A tryptophan flanked by lysine, isoleucine and glutamate marks a helical site on the target, a cytoplasmic protein from the Bacillus cereus group. The binder is a nanobody, numbered sequentially rather than by an antibody scheme. All structures and effects of sequence changes are computed, not measured.

Target: MTETIKWIPIEITYKGEQEVEEFKKTIELFNAKKKERASLVEKFKGIQMFMVKKMFDYNGLRDAKSNMALDVYINDYTKNCDVKDIWIMQESMKDLMNTKIDMKRLETEIDALQDKIIKHGWMRYL

Starting nanobody: QVQLVESGGGLVQAEGSLRLSCLVSGDIDIMYFMGWYRQAPGKQREFVARISNSGSTYYADSVRGRFTISKDNSKKTLYLQMGSLQPEDTAVYYCRLIDLDDYWGQGTQVTVSS

The predicted pose of the binder on its target:
Amino acid sequence: MTETIKWIPIEITYKGEQEVEEFKKTIELFNAKKKERASLVEKFKGIQMFMVKKMFDYNGLRDAKSNMALDVYINDYTKNCDVKDIWIMQESMKDLMNTKIDMKRLETEIDALQDKIIKHGWMRYL
Amino acid sequence: QVQLVESGGGLVQAEGSLRLSCLVSGDIDIMYFMGWYRQAPGKQREFVARISNSGSTYYADSVRGRFTISKDNSKKTLYLQMGSLQPEDTAVYYCRLIDLDDYWGQGTQVTVSS
Repeated sequence: MTETIKWIPIEITYKGEQEVEEFKKTIELFNAKKKERASLVEKFKGIQMFMVKKMFDYNGLRDAKSNMALDVYINDYTKNCDVKDIWIMQESMKDLMNTKIDMKRLETEIDALQDKIIKHGWMRYL
Repeated sequence: QVQLVESGGGLVQAEGSLRLSCLVSGDIDIMYFMGWYRQAPGKQREFVARISNSGSTYYADSVRGRFTISKDNSKKTLYLQMGSLQPEDTAVYYCRLIDLDDYWGQGTQVTVSS
């Protein structure tokens, strides 16, 4: 890594060029991860809506039955429905939990990238 | 509107193989499940196989090890690879999409001769 002696602005030091390139990569990754997290937030809401809809469908068949906690609902659903429908709710809960884990991981990665930009003073390039 | 179109049914000899396809058209929500069901003459419709959004599979005991459910999200197509077919597998096979609403295909006939 070598600086030029001529101090030509467009022929900046090799070190300075590396820093600009590292910033470009960092901001691209930051923006990509924010977009990915936003997509996961929408996925999380979709899974919730699906599970709520299936709970309402069951309650519609049981006009006199009050709403229940999700785990109680799953147990009652088992008595009145096919075993494979329980599997659907179980898989939906797994997807919900996994989506939340991925959202938290991305949140941590986004924070780290933001901290890197701040620590290097790269905000001036925004 | 969501529509399901099955294909790939037909007549096959015992111990033979068939591959069923189910093409999904229309808008699909972010979260869905798909499956295959079948109805033999004079019997109630029964579960065959199901695949989750993440790709997890679940099979009826009568078909486990012989049938394989799969999907291709880019082609919006669900598959059922049926092997070691027996006469008791003779039925109309239905594709099902389990979304906010339930959707069923028209069915495709599978006939296994002895």

Initially, the binder's CDR1 rests on target Ile47, Phe50 and their neighbours, CDR2 covers target Lys84, Trp87 and Glu91, and CDR3 reaches target Met49, Lys53 and Lys54. Each variant is built on the running best and compared with it.

Q: What does S56K/L100Q, in CDR2 and CDR3, do to the starting design?

A: Predicted affinity decreases sharply. Binder Ser56 originally hydrogen-bonds to target Glu91, and Leu100 lies against target Met49 and Lys53. The variant cannot be placed reliably, so its contacts are unknown and neither swap can be singled out.

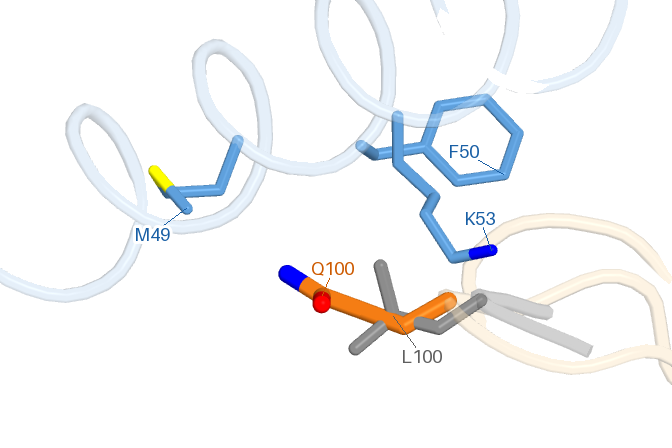
L100Q beside target Met49, Phe50 and Lys53, with the old side chain gray, the new one orange and target residues blue. The close-ups each come from a single predicted structure, whose polar contacts are dashed; a bond that most other predictions lack is treated as absent in the text.

Q: How does M31T/D101Q, in CDR1 and CDR3, fare?

A: It is predicted to bind more weakly. Binder Met31 touches target Ile47, Phe50 and Ser92, while Asp101 only grazes target Lys53. Neither replacement holds a stable contact, and CDR3 loses its backbone hydrogen bonds. Threonine may be too short for the hydrophobic patch.

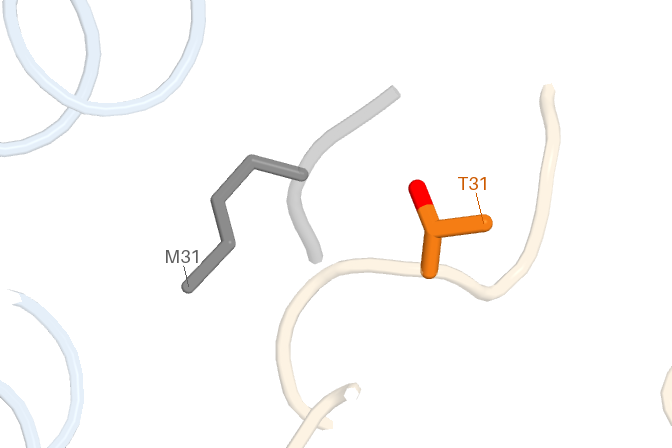
M31T, with the old binder superimposed on the new pose.

Q: What follows from R50Y/D99S, in CDR2 and CDR3?

A: Predicted affinity increases, and this becomes the running best. Binder Tyr50 gives up arginine's hydrogen bond to the target Lys84 backbone but still covers Lys84, Trp87 and Ile88. Binder Ser99 preserves the backbone bond to target Lys54. A neutral ring may suit the tryptophan and lysine better than a positive charge, though either swap could supply the gain.

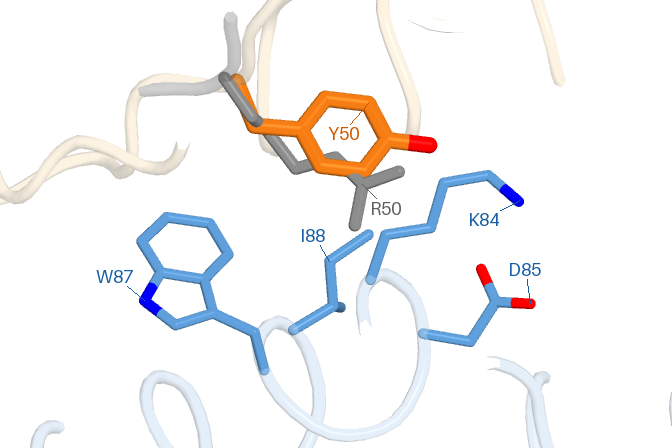
R50Y among target Lys84, Trp87 and Ile88.

Q: What about I98T, in CDR3?

A: The swap is predicted to impair binding. Binder residue 98 trades packing against target Phe50 for a hydrogen bond to target Lys54, which also gains a salt bridge with binder Asp102. These polar links apparently cannot replace the hydrophobic contact.

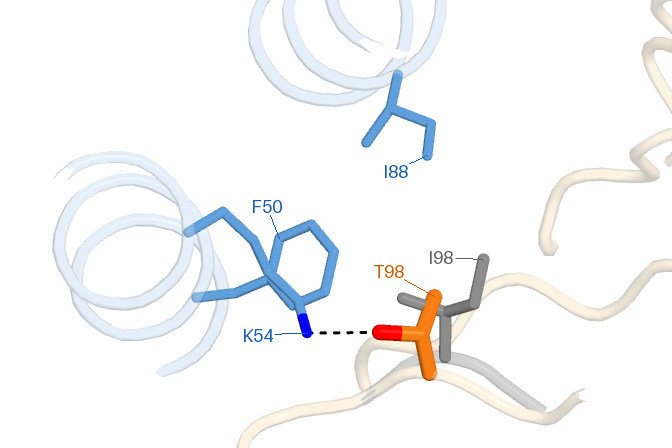
I98T near target Phe50, Lys54 and Ile88.

Q: How do the valines of Y50V/I98V compare?

A: Predicted affinity falls. Binder Val98 still meets target Phe50, but Val50 keeps only target Trp87, losing Lys84 and Ile88. That reduced coverage is the likelier cause.

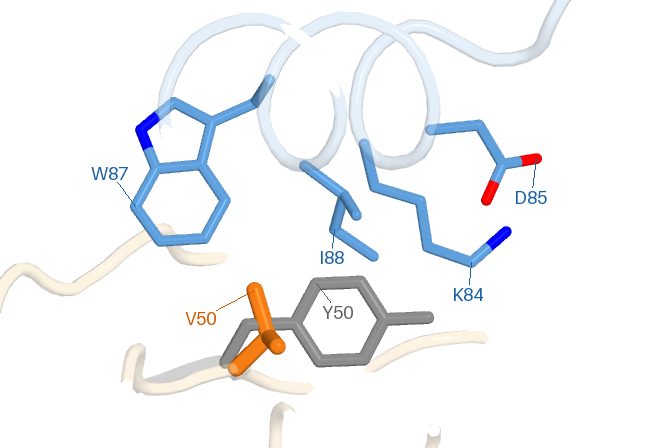
Y50V beside target Lys84, Trp87 and Ile88.

Q: What is the effect of Y58L, in CDR2?

A: Predicted affinity is essentially unchanged, and the swap is not kept. Binder Leu58 loses target Val83 but retains Lys84 and Trp87, suggesting that an aromatic ring is optional here.

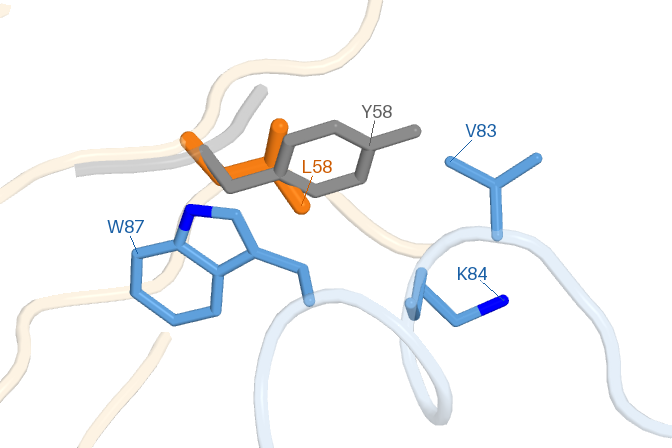
Y58L with target Val83, Lys84 and Trp87.

Q: What happens with N53R/L100Y, in CDR2 and CDR3?

A: Predicted binding holds level, so the running best stands. Binder Asn53 hardly reaches target Asp95, whereas arginine forms a salt bridge with it but approaches the positive target Lys43, perhaps cancelling the benefit. Binder Tyr100 keeps leucine's packing against target Met49 and Lys53, without the backbone hydrogen bond.

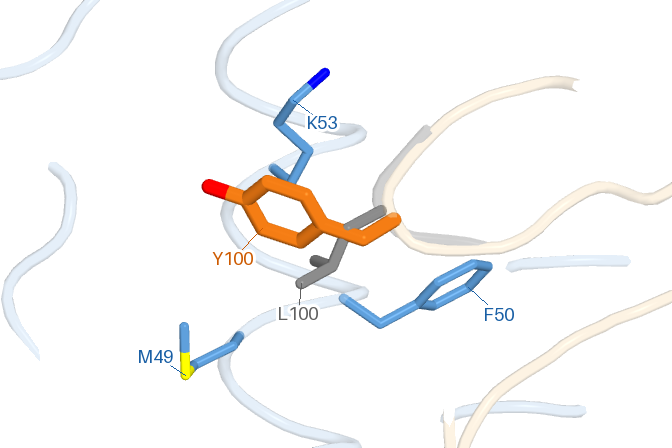
L100Y beside target Met49, Phe50 and Lys53.

Q: How does S56Y fare in CDR2?

A: It is predicted to bind far more weakly. The swap removes the serine that hydrogen-bonds to target Glu91, and no dependable pose emerges. Tyrosine also has a hydroxyl, but probably holds it too far out on too bulky a side chain.

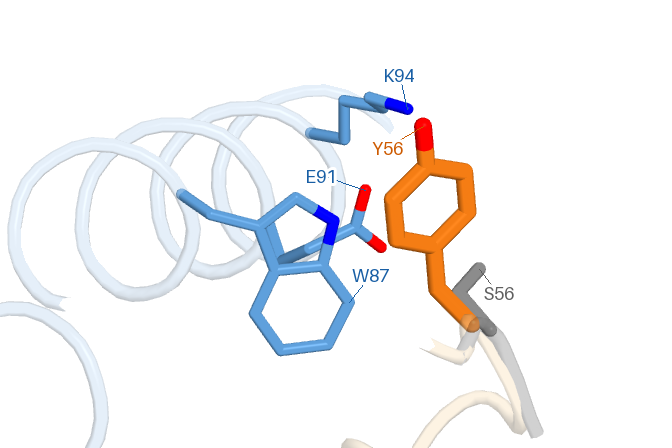
S56Y overlaid on the earlier pose, near target Trp87, Glu91 and Lys94.

Q: What does Y50A/L100G do?

A: Predicted affinity drops steeply. The swaps strip away the binder side chains covering target Lys84, Trp87 and Ile88 on one side and Met49 and Lys53 on the other. Lost packing is a plausible cause, although the variant's placement is too uncertain to show it.

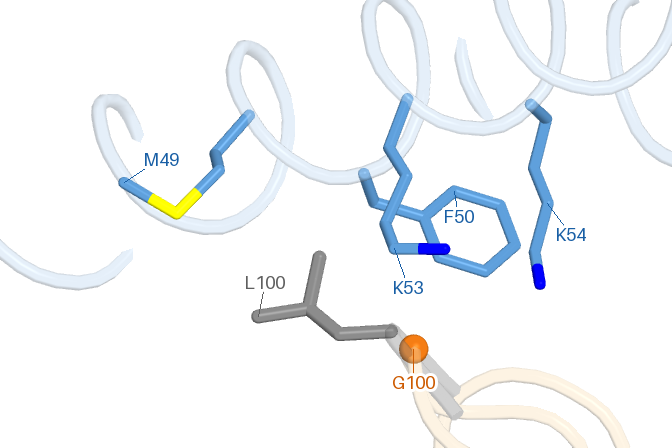
L100G overlaid on the earlier pose, near target Met49, Phe50 and Lys53.

Q: What comes of M31Y, in CDR1?

A: It is predicted to bind more tightly and becomes the running best. Binder Tyr31 keeps methionine's contacts with target Ile47, Phe50 and Ser92 and adds a hydrogen bond to target Asp95. Binder Ser54 also bonds to Asp95, and Ser52 settles against target Glu91. A ring tipped with a hydroxyl seems well matched to a hydrophobic patch with an acidic rim.

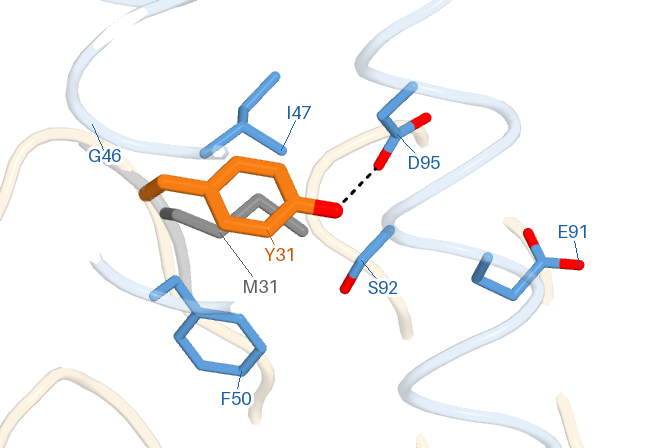
M31Y among target Ile47, Phe50, Ser92 and Asp95.

Q: And Y31A, at the same position?

A: Predicted affinity decreases. Binder Ala31 still touches target Ile47 and Phe50 but loses Ser92 and Asp95, which suggests that tyrosine's reach matters.

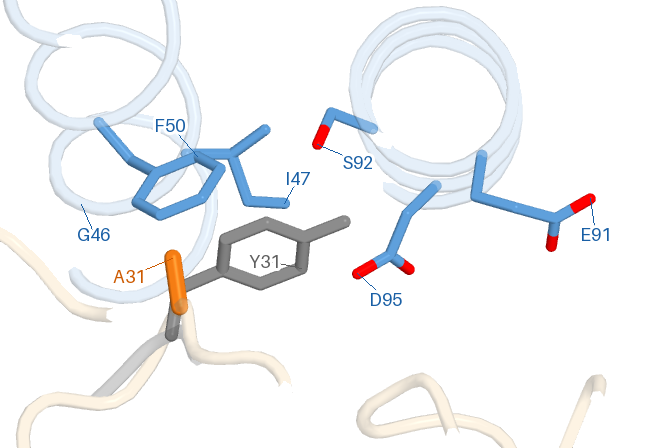
Y31A with target Ile47, Phe50, Ser92 and Asp95.

Q: How does the CDR2 pair S52I/S56N compare?

A: It is predicted to impair binding severely. Both binder serines meet target Glu91 in the running best, while the variant has no trustworthy pose. Larger side chains may crowd the glutamate, but their separate effects are unknown.

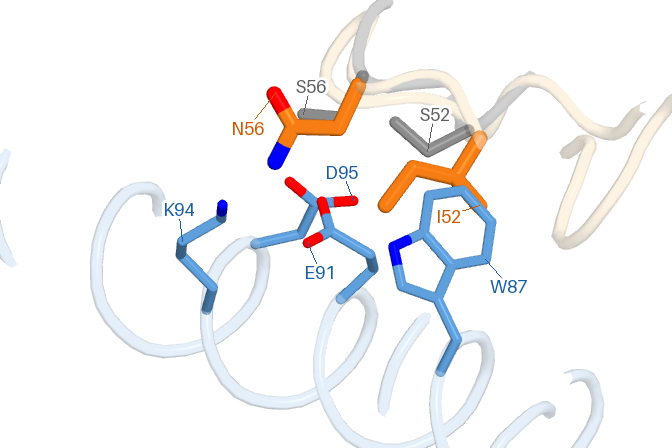
S52I/S56N overlaid on the earlier pose, near target Trp87, Glu91 and Asp95.

Q: What is the effect of Y31L?

A: Predicted affinity decreases greatly. Binder Leu31 holds none of tyrosine's contacts, and binder Ile30, Ser52 and Ser54 lose theirs with target Glu42, Glu91 and Asp95, respectively. Since alanine costs less, leucine's branched shape may be a problem beyond the missing hydroxyl.

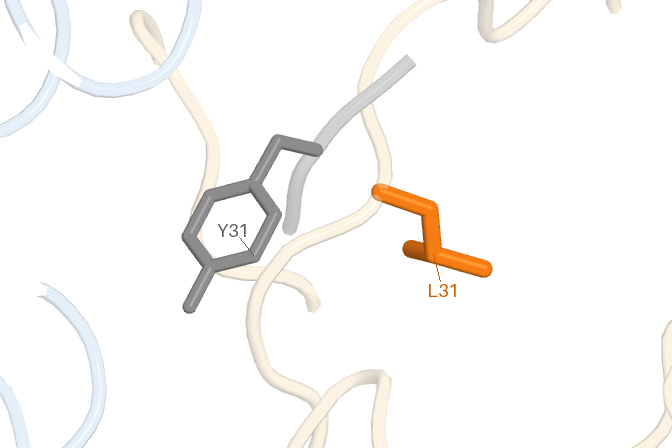
Y31L, with the old binder superimposed on the new pose.

Q: What does N53E do in CDR2?

A: Predicted affinity stays about level, and asparagine is retained. Where binder Asn53 only brushes target Lys43 and Asp95, glutamate forms a salt bridge with the lysine but sits near the like-charged aspartate. This mirrors arginine: either charge seems to buy attraction at the price of repulsion.

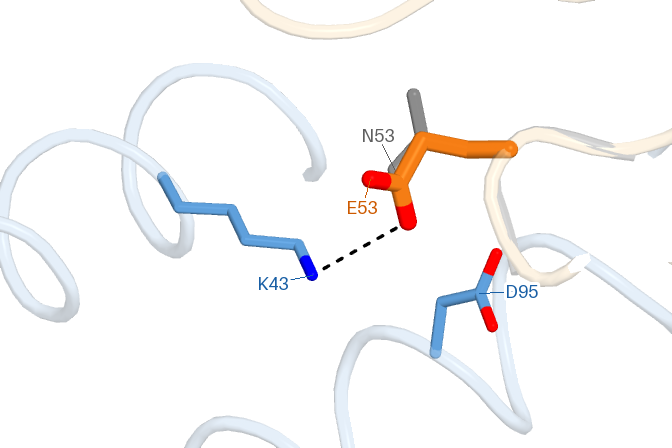
N53E beside target Lys43 and Asp95.

Q: How do the tryptophans of Y31W/Y58W fare?

A: The variant is predicted to bind more weakly. Binder Trp31 adds target Lys43 and hydrogen-bonds to Ser92 instead of Asp95, while binder Trp58 adds target Val83. Losing the Asp95 bond, or binder Ser52's contact with target Glu91, may outweigh the extra packing, though neither swap is tested alone.

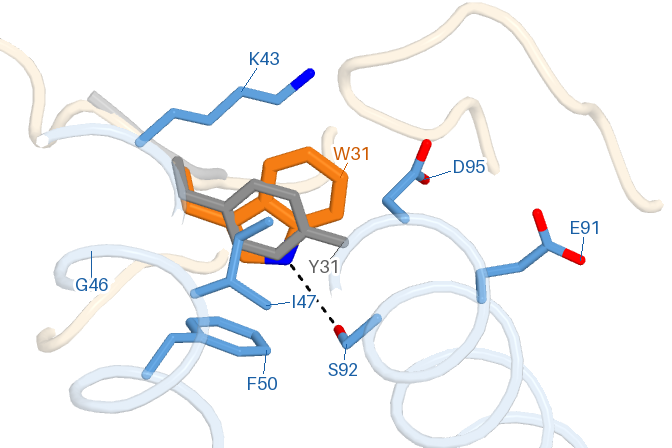
Y31W among target Lys43, Ile47, Phe50, Ser92 and Asp95.

Q: What follows from S54R/S99I, in CDR2 and CDR3?

A: Predicted binding weakens. Binder Arg54 replaces serine's hydrogen bond to target Asp95 with salt bridges to Glu91 and Asp95, but lies against the positive target Lys94. Binder Ile99 keeps the backbone bond to target Lys54, while Leu100 loses its own to target Lys53. Repulsion or disturbed loop contacts could be responsible.

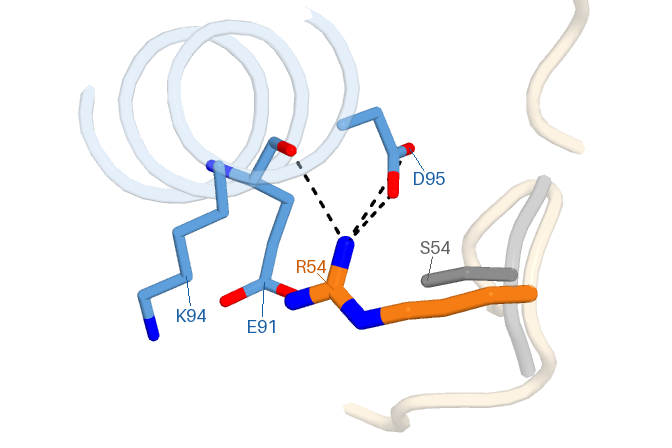
S54R near target Glu91, Lys94 and Asp95.

Q: What about S52L/L100M, in the same loops?

A: A large decrease in predicted affinity results. Binder Leu52 adds contact with target Trp87, but binder Ser54 and Ser56 lose their hydrogen bonds to target Asp95 and Glu91. Binder Met100 still covers target Met49 and Lys53, without the backbone bond. Bulk at position 52 may displace the neighbouring serines, although methionine could contribute to the loss.

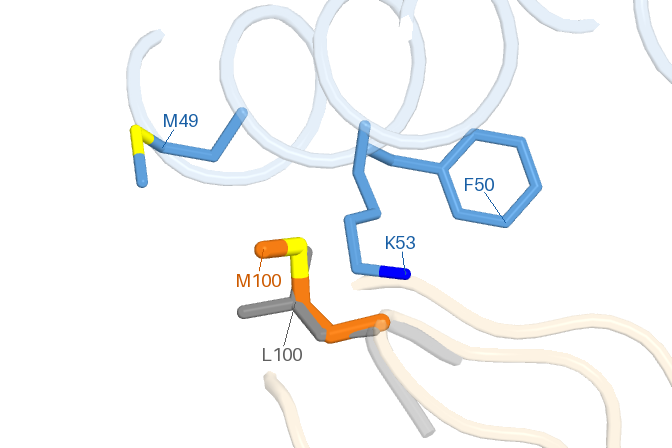
L100M beside target Met49, Phe50 and Lys53.

The best design overall carries M31Y/R50Y/D99S. It is predicted to bind far more tightly than the start, with moderate confidence in the modelled interface.

Final nanobody: QVQLVESGGGLVQAEGSLRLSCLVSGDIDIYYFMGWYRQAPGKQREFVAYISNSGSTYYADSVRGRFTISKDNSKKTLYLQMGSLQPEDTAVYYCRLISLDDYWGQGTQVTVSS

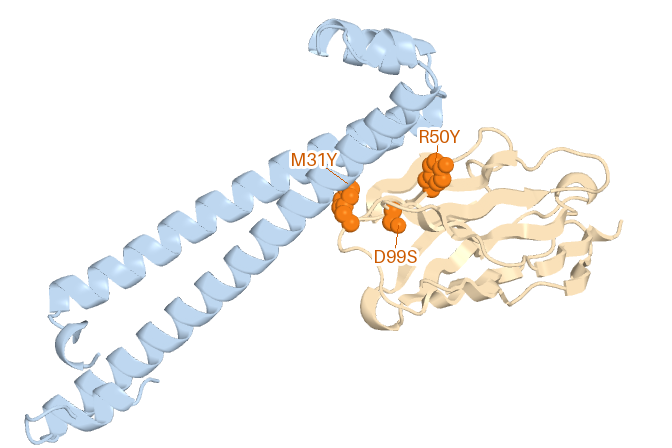
The final complex, with the target pale blue, the binder pale orange and the side chains changed by M31Y/R50Y/D99S as orange spheres.

The predictions favor a hydrophobic centre edged with hydrogen bonds. Binder position 31 does best with tyrosine, which spans target Ile47 and Phe50 and reaches Asp95. Binder Phe33 and Tyr50, the latter introduced together with Ser99, cover target Trp87 and Ile88, while framework Tyr37 and Phe47 meet target Lys84. In CDR3, the favored residues are hydrophobic: Ile98 against target Phe50, and Leu100 against target Met49 and Lys53. Small serines at binder positions 52, 54 and 56 suit target Glu91 and Asp95.

Binder position 58 tolerates leucine, and position 53 accepts either charge without benefit. The predictions argue against enlarging the CDR2 serines, trimming the large packing side chains, making position 98 polar, or adding a salt bridge where the target has a like charge close by.